Designing a minibinder against a putative archaeal adenylate kinase

Target, a putative adenylate kinase from Archaea: MVRYALTGTPGTGKTTISKLLDQKIIALSDYYKDSSEGKAGSGEWIIDIDKIKKNVFIAEDSILEGHFAHEFDNIDKIIVLRCDPRVLINRLKERGYSKEKVRENLEAEAIGTIYSESLERLDFTNIAQLDTSSNTVSESADILKEFMNGNIKLEEEIDYSERILEWY

Starting minibinder: MSRRAIRSRRALRRADRRIEKAVRRRLRENGSDELAEPWIDRLDRWVARVYERWNRRRVSPDD

Co-folded model of the target and the binder:
Amino acid sequence: MVRYALTGTPGTGKTTISKLLDQKIIALSDYYKDSSEGKAGSGEWIIDIDKIKKNVFIAEDSILEGHFAHEFDNIDKIIVLRCDPRVLINRLKERGYSKEKVRENLEAEAIGTIYSESLERLDFTNIAQLDTSSNTVSESADILKEFMNGNIKLEEEIDYSERILEWY
Amino acid sequence: MSRRAIRSRRALRRADRRIEKAVRRRLRENGSDELAEPWIDRLDRWVARVYERWNRRRVSPDD
Repeated sequence: MVRYALTGTPGTGKTTISKLLDQKIIALSDYYKDSSEGKAGSGEWIIDIDKIKKNVFIAEDSILEGHFAHEFDNIDKIIVLRCDPRVLINRLKERGYSKEKVRENLEAEAIGTIYSESLERLDFTNIAQLDTSSNTVSESADILKEFMNGNIKLEEEIDYSERILEWY
Repeated sequence: MSRRAIRSRRALRRADRRIEKAVRRRLRENGSDELAEPWIDRLDRWVARVYERWNRRRVSPDD
């Protein structure tokens, strides 16, 4: 009876991988409109964290999916999807993201923002990372199924911070 | 200070230390250790800016 957060920066595969998993998926994106303080000039929602936490119920054996799912209180384990910025840039461009939005997400992934935030909420033994750079969606989903069934461990440390040296 | 703000500050410091370690390692391998401090100062400011943007909670459904 485990509540998972499936998190990661945009483009790491959260949504597409989650659709192949066996558990009930609670997608944070379904709550953006009803939990927002309004829209930015870019058309993006500005989310009220306290409001979205009140609107979302996390059932036992479910997976909360979203790029800030790790910030919720009733999470037993966090899965952080990672992606090499060299690969991630192409995934973000294919989504039609603006140049600025691509850059912001590449930077967040390179510094490991979500993993660092996850460590402030749970002990490291309850946080797993999966690199999706070289996997198909199906391969990543199969690995996560094996992990959640207790058949494999995901203990690899993933660090892309040296990519920033390519940019400065 | 709120609990979220405290966690954000600690996450920032954790990321900052990790990046500093990576930069120092890279410069040491290239024989450029004496140049590390100016790089570290620039990276510290850059990391802070990345976190500031990230904490604005601007989202779209395909994020």

All structures and effects on binding described here are computed predictions, and none was measured in a laboratory.

1. Q: What does A22V do in the binder's first helix? A: It gives a predicted gain and is carried forward. Ala22 only grazes target Ser161 and Glu162, whereas valine rests against Glu162, so the larger side chain probably fills a gap. Binder Arg58 also gains a salt bridge to target Glu104.

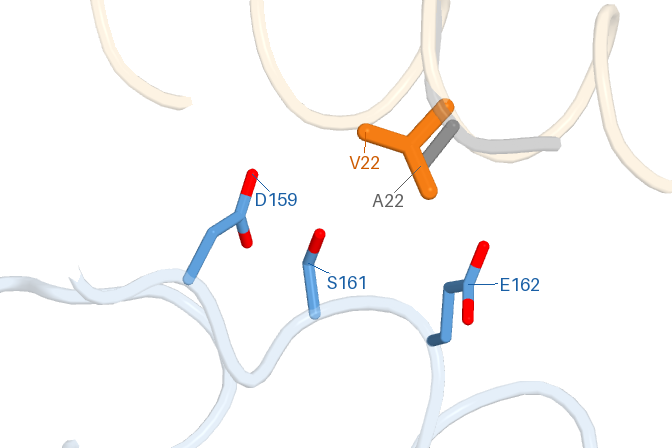
A22V beside target Asp159, Ser161 and Glu162, with the old side chain gray, the new one orange and target residues blue. Only one of the repeated predictions is pictured each time, with dashes for its possible hydrogen bonds; some don't hold up in repeat predictions, and the text doesn't count them.

2. Q: How does D62L, in the binder's tail loop, compare with the best design so far? A: Predicted affinity is about the same, and Asp62 stays. Its backbone hydrogen bond to target Arg95 disappears, and leucine finds no lasting partner. The links from binder Arg58 to target Glu104 and binder Ser60 to target Lys101 also go, apparently at little cost.

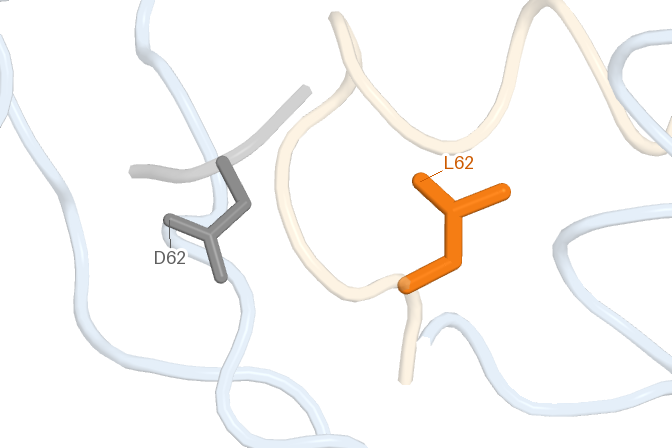
D62L, with the old binder overlaid on the new pose and no target residue near enough to draw.

3. Q: What follows from R57L at the start of the tail? A: Predicted affinity is higher, and the replacement is kept. Arg57 touches target Ile49 and forms a salt bridge with Glu71. Leucine gives up that bridge, keeps the backbone hydrogen bond to target Ile47, and nestles among Ile47, Ile49 and Phe68. A nonpolar side chain seems to suit this greasy patch.

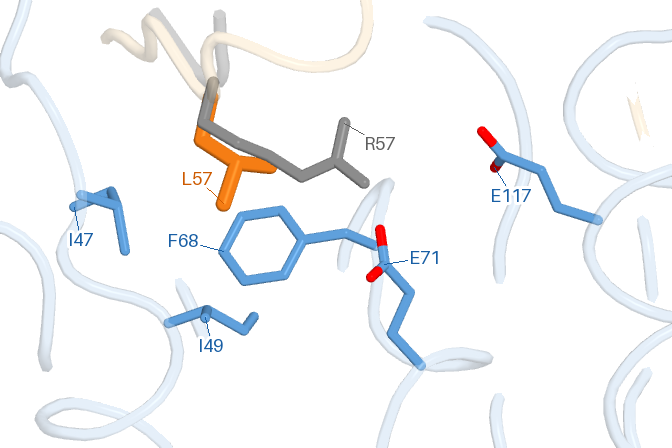
R57L with target Ile47, Ile49, Phe68, Glu71 and Glu117.

4. Q: What about R53N in the second helix? A: The result is a predicted loss, so Arg53 remains. Both side chains lie against target Glu104. The long, positive arginine may complement that acid better than a short, neutral amide does, although no salt bridge is seen.

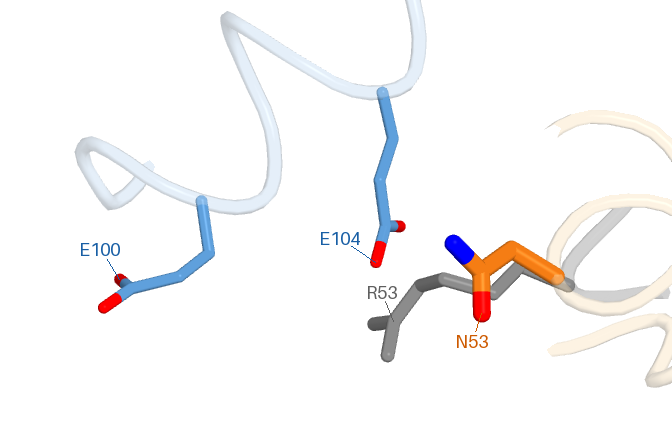
R53N near target Glu100 and Glu104.

5. Q: How does R56A fare at the end of the second helix? A: This variant is expected to be a weaker binder and is set aside. Arginine and alanine alike only brush target Ile46, so the local contacts do not explain the result. Elsewhere, binder Val59 loses its packing with target Trp45, and binder Arg7 approaches the similarly charged target Lys53, which may point to an indirect effect.

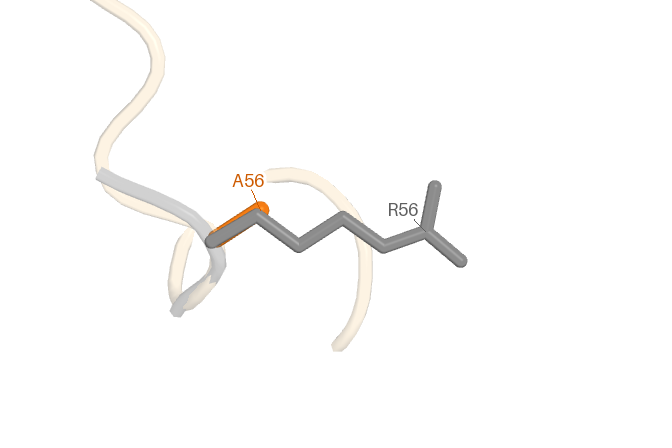
R56A, with no target residue close enough to show.

6. Q: What happens when L43M and Y51F enter the second helix together? A: The pair brings a predicted gain, and both join the best design so far. Binder residue 43 shifts from target Ile164 to Tyr168. Phe51, lacking tyrosine's hydroxyl, keeps the contact with target Thr113 and adds Ile111. Several nearby contacts come and go as well. The nonpolar surfaces may fit better, but neither replacement can be credited alone.

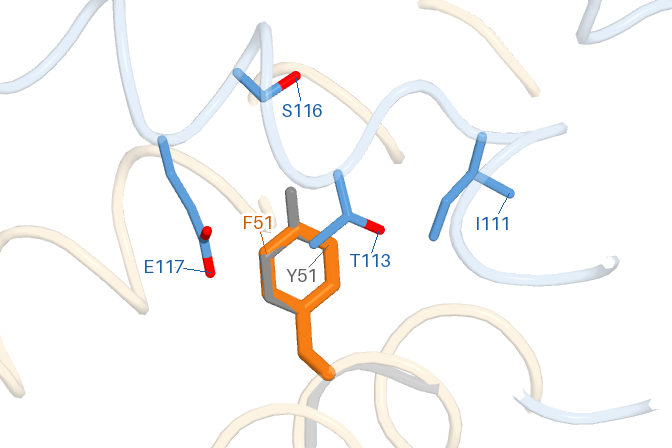
Y51F with target Ile111, Thr113, Ser116 and Glu117.

7. Q: What does D63L do at the binder's C-terminus? A: Predicted affinity is lower, and Asp63 is retained. The aspartate forms a salt bridge with target Lys101, a hydrogen bond with Tyr97 and a backbone hydrogen bond with Lys14, while touching Pro10 and His67. Leucine holds none of these. The polar network appears to outweigh any repulsion from nearby target Glu44.

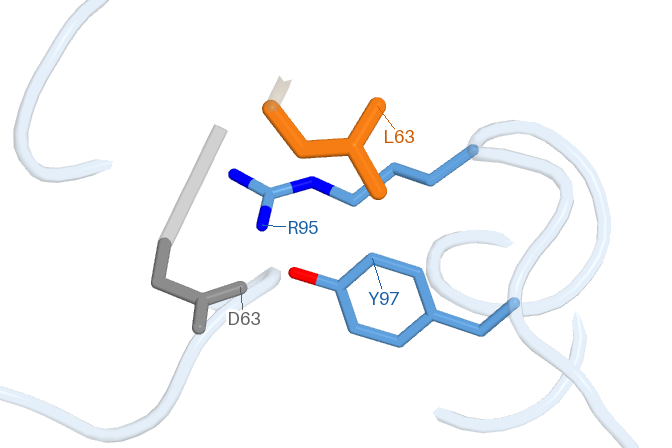
D63L with target Arg95 and Tyr97, the old binder overlaid on the new pose.

8. Q: Does I19V in the first helix make a difference? A: Predicted affinity is essentially unchanged, so Ile19 stays. The shorter valine loses target Ser161 but still meets Ile111 and Ile164, which suggests that these nonpolar contacts suffice here.

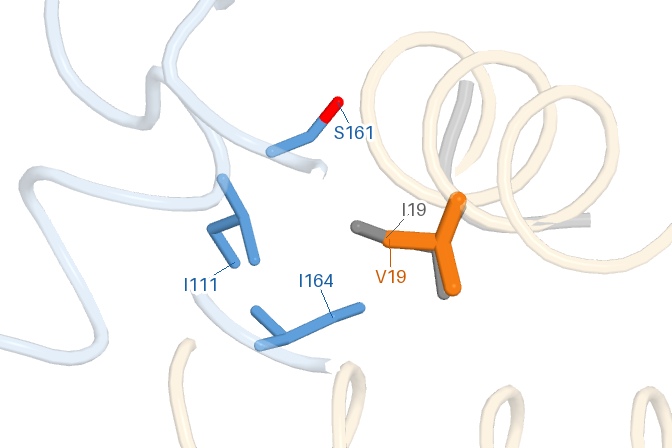
I19V beside target Ile111, Ser161 and Ile164.

9. Q: What is the effect of R10H, also in the first helix? A: The step is neutral for predicted binding and is not adopted. Arg10 leans against target Glu120. Histidine does the same and adds a hydrogen bond to it, perhaps worth little because water competes for such polar groups.

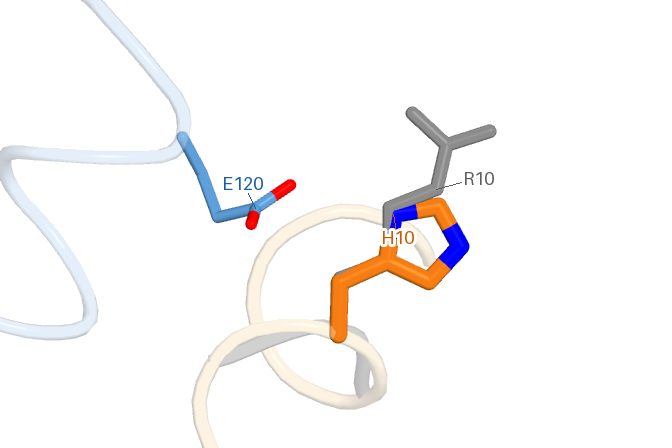
R10H next to target Glu120.

10. Q: How does the design respond to A11K, one residue along? A: There is a large predicted loss, and Ala11 remains. Its methyl group sits against target Ser116 and Glu117, whereas the lysine variant cannot be placed reliably on the target. There is probably no room for a long side chain, even one opposite in charge to the nearby glutamates.

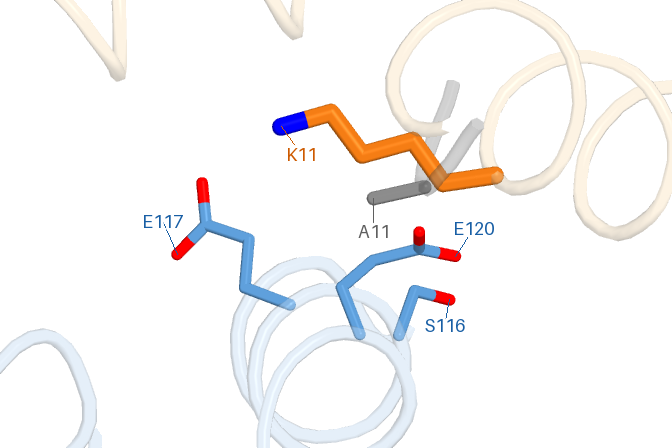
A11K with target Ser116, Glu117 and Glu120.

11. Q: What does R10M do in the same helix? A: Predicted affinity holds level, and Arg10 stays. Methionine lies against target Glu120 just as arginine does. Together with the histidine result, this suggests that the position does not depend on a positive charge.

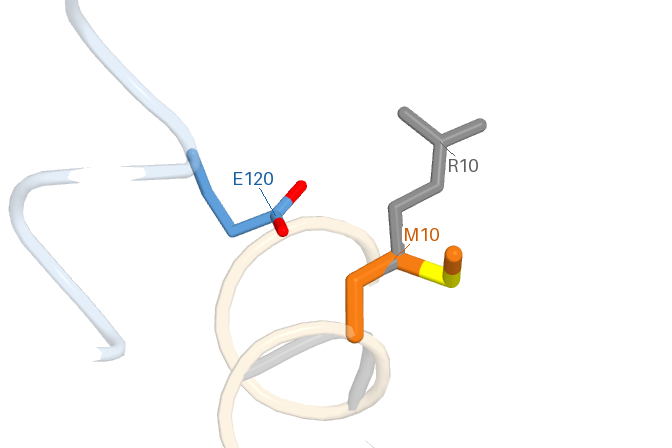
R10M next to target Glu120.

12. Q: What comes of V59K in the tail? A: The variant is expected to be a weaker binder and is dropped. Val59 sits among target Tyr32, Trp45, Ile47 and His67 and pairs its backbone with Trp45. Lysine instead meets target Glu37 and pairs its backbone with Ile47, while binder Leu57 loses its packing with target Ile47 and Ile49. A charge in this largely aromatic pocket seems to push the tail out of register.

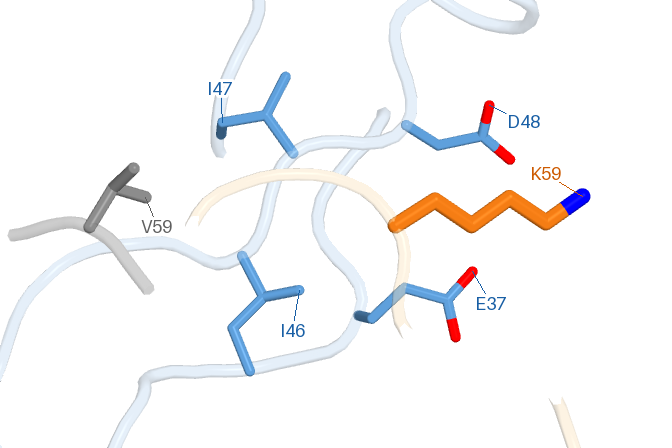
V59K with target Glu37, Ile46, Ile47 and Asp48, the old binder overlaid on the new pose.

13. Q: What do A15Q in the first helix and W46V in the second do together? A: They give a predicted loss, and neither is kept. Ala15 touches target Ile111; glutamine adds hydrogen bonds to that residue's backbone and to target Ser116, while binder Arg18 loses its own bond to the same backbone. Val46 lacks tryptophan's hydrogen bonds to target Glu107 and Tyr168 and no longer reaches Ile111. Crowding at binder position 15, lost bulk at 46, or both could be responsible.

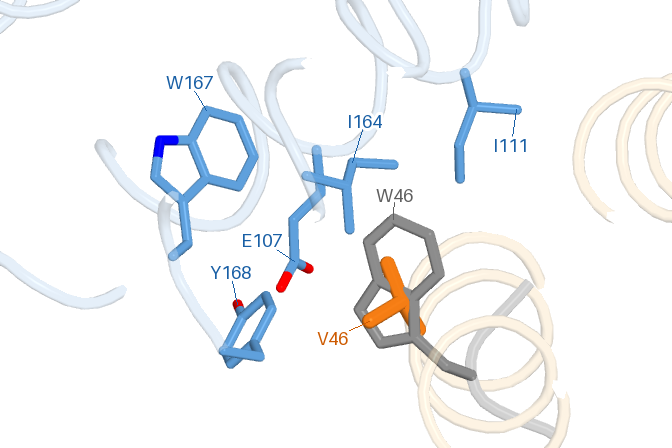
W46V with target Glu107, Ile111, Ile164, Trp167 and Tyr168.

14. Q: And W46F on its own? A: Predicted affinity is about the same, so Trp46 stays. Phenylalanine gives up both the hydrogen bond to target Glu107 and all contact with Tyr168, yet still covers Glu107, Ile111 and Ile164. An aromatic ring over this surface seems to matter more than the hydrogen bonds.

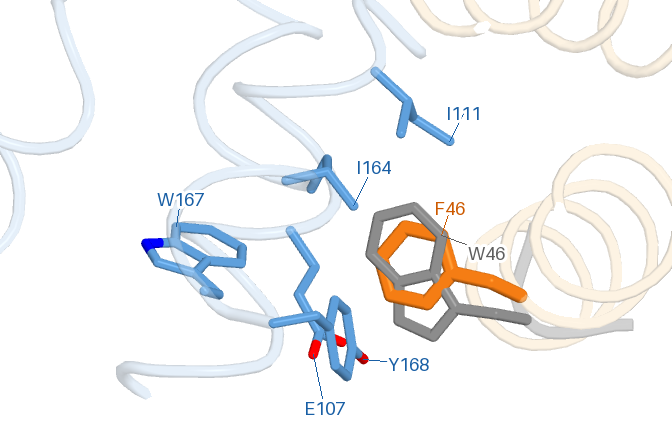
W46F with target Glu107, Ile111, Ile164, Trp167 and Tyr168.

15. Q: What results from combining R26L in the first helix with S60T in the tail? A: Predicted affinity is far lower, and both are discarded. In the best design so far, Arg26 rests on target Leu165 and Ser60 hydrogen-bonds to target Lys101. The variant yields no trustworthy arrangement of the complex, so contacts cannot explain the loss or assign it to either replacement.

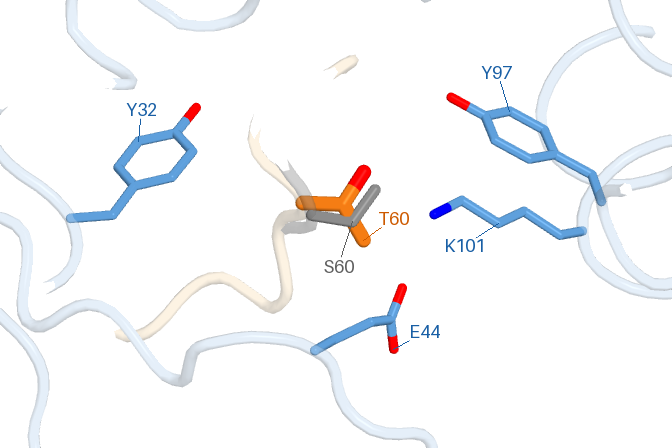
S60T with target Tyr32, Glu44, Tyr97 and Lys101.

16. Q: How does V59W fare in the tail? A: There is no clear predicted change, and Val59 remains. Tryptophan keeps the backbone bond to target Trp45 and the contacts with Tyr32 and His67, trading packing with Trp45 and Ile47 for Pro10 and Phe68. Given the lysine result, this site appears to tolerate bulk more readily than a positive charge.

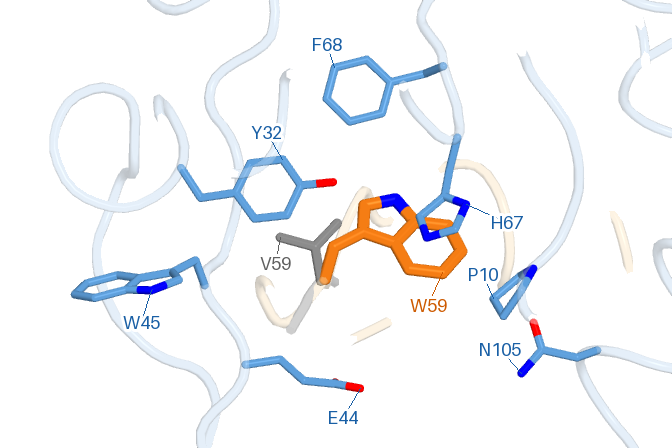
V59W among target Pro10, Tyr32, Glu44, Trp45, His67, Phe68 and Asn105.

17. Q: What does L57G do where the tail begins? A: It produces a predicted loss, so Leu57 stays. Glycine preserves the backbone hydrogen bond to target Ile47 but has no side chain to cover Ile47, Ile49 and Phe68. This supports a role for nonpolar packing, though added flexibility and the lost salt bridge from binder Arg4 to target Glu71 may contribute.

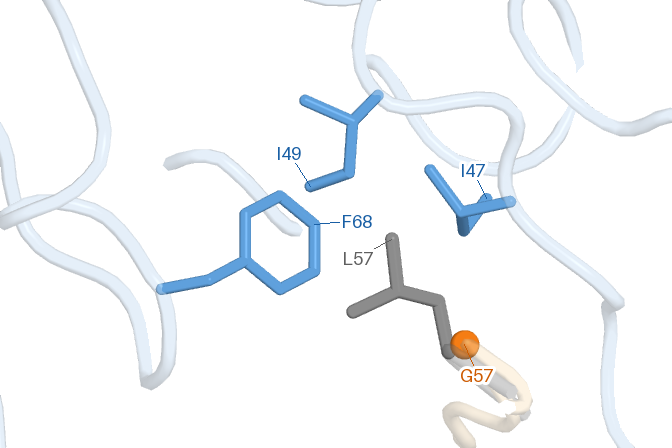
L57G with target Ile47, Ile49 and Phe68.

18. Q: What about D62F near the tip of the tail? A: The variant is expected to bind about equally well and is not taken up. Phenylalanine keeps aspartate's backbone hydrogen bond to target Arg95 and also lies against that residue. Since leucine is neutral too, this side chain probably matters little.

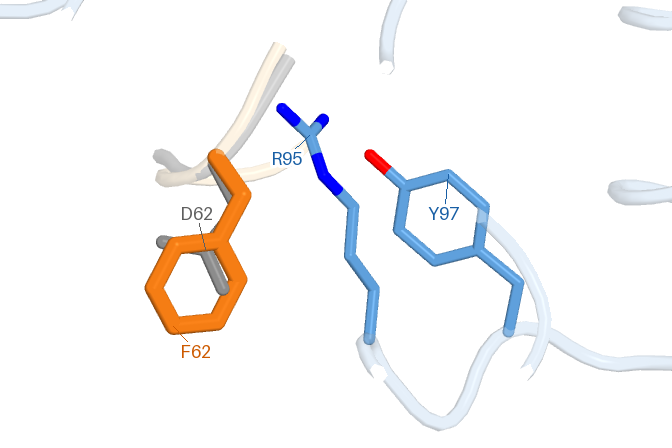
D62F beside target Arg95 and Tyr97.

19. Q: What is the effect of R58F in the tail? A: Predicted affinity is comparable, and Arg58 stays. Arginine touches target Glu44, while phenylalanine reaches Ala40 and Ile46 as well. The contacts do not reveal why the wider coverage brings no benefit.

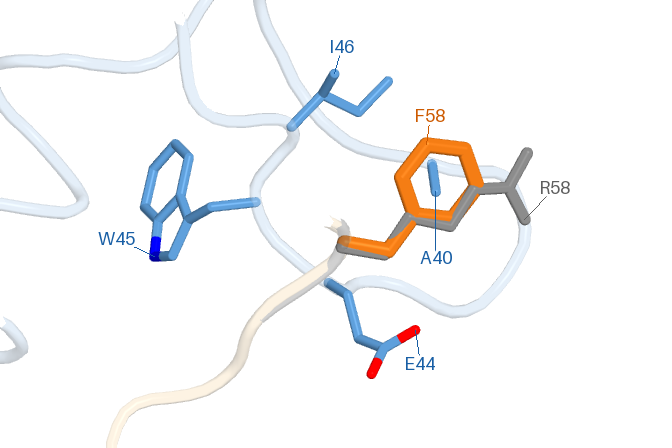
R58F with target Ala40, Glu44, Trp45 and Ile46.

The best design overall carries A22V, L43M, Y51F and R57L. It shows a large predicted gain over the start, and its interface is modelled with confidence.

Final minibinder: MSRRAIRSRRALRRADRRIEKVVRRRLRENGSDELAEPWIDRMDRWVARVFERWNRLRVSPDD

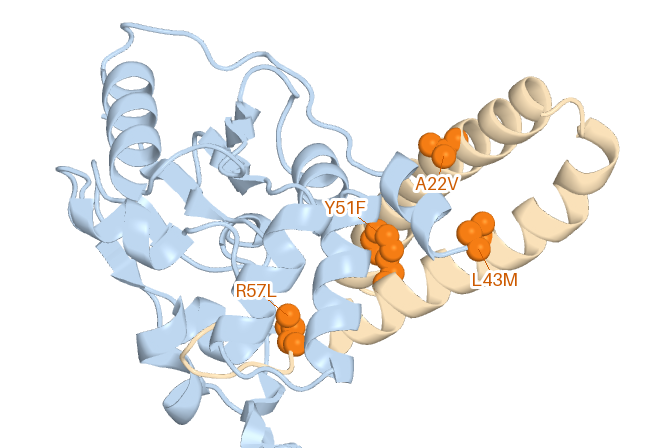
The whole final complex, with the target pale blue, the binder pale orange and side chains that differ from the start as orange spheres.

Against this target, the predictions favor two helices that present nonpolar side chains around target Ile111 and the stretch from Ser161 to Tyr168. On the binder, that means valine at 22, isoleucine or valine at 19, an aromatic ring at 46, and Met43 with Phe51, tested only as a pair. Binder Trp54 and Arg18 also make broad contacts, and Arg4, Arg14 and Arg25 pair with target glutamates, though none of these is varied.

In the binder's tail, the predictions favor backbone pairing with target Trp45 and Ile47, leucine at 57, a hydrophobic residue at 59, and aspartate at 63 facing target Tyr97 and Lys101. Binder positions 10, 58 and 62 accept the replacements tried without predicted benefit. The predictions disfavor lysine in place of the small Ala11 or the nonpolar Val59, glycine at 57, leucine at 63, and shortening Arg53 or Arg56, as well as the combinations A15Q with W46V and R26L with S60T.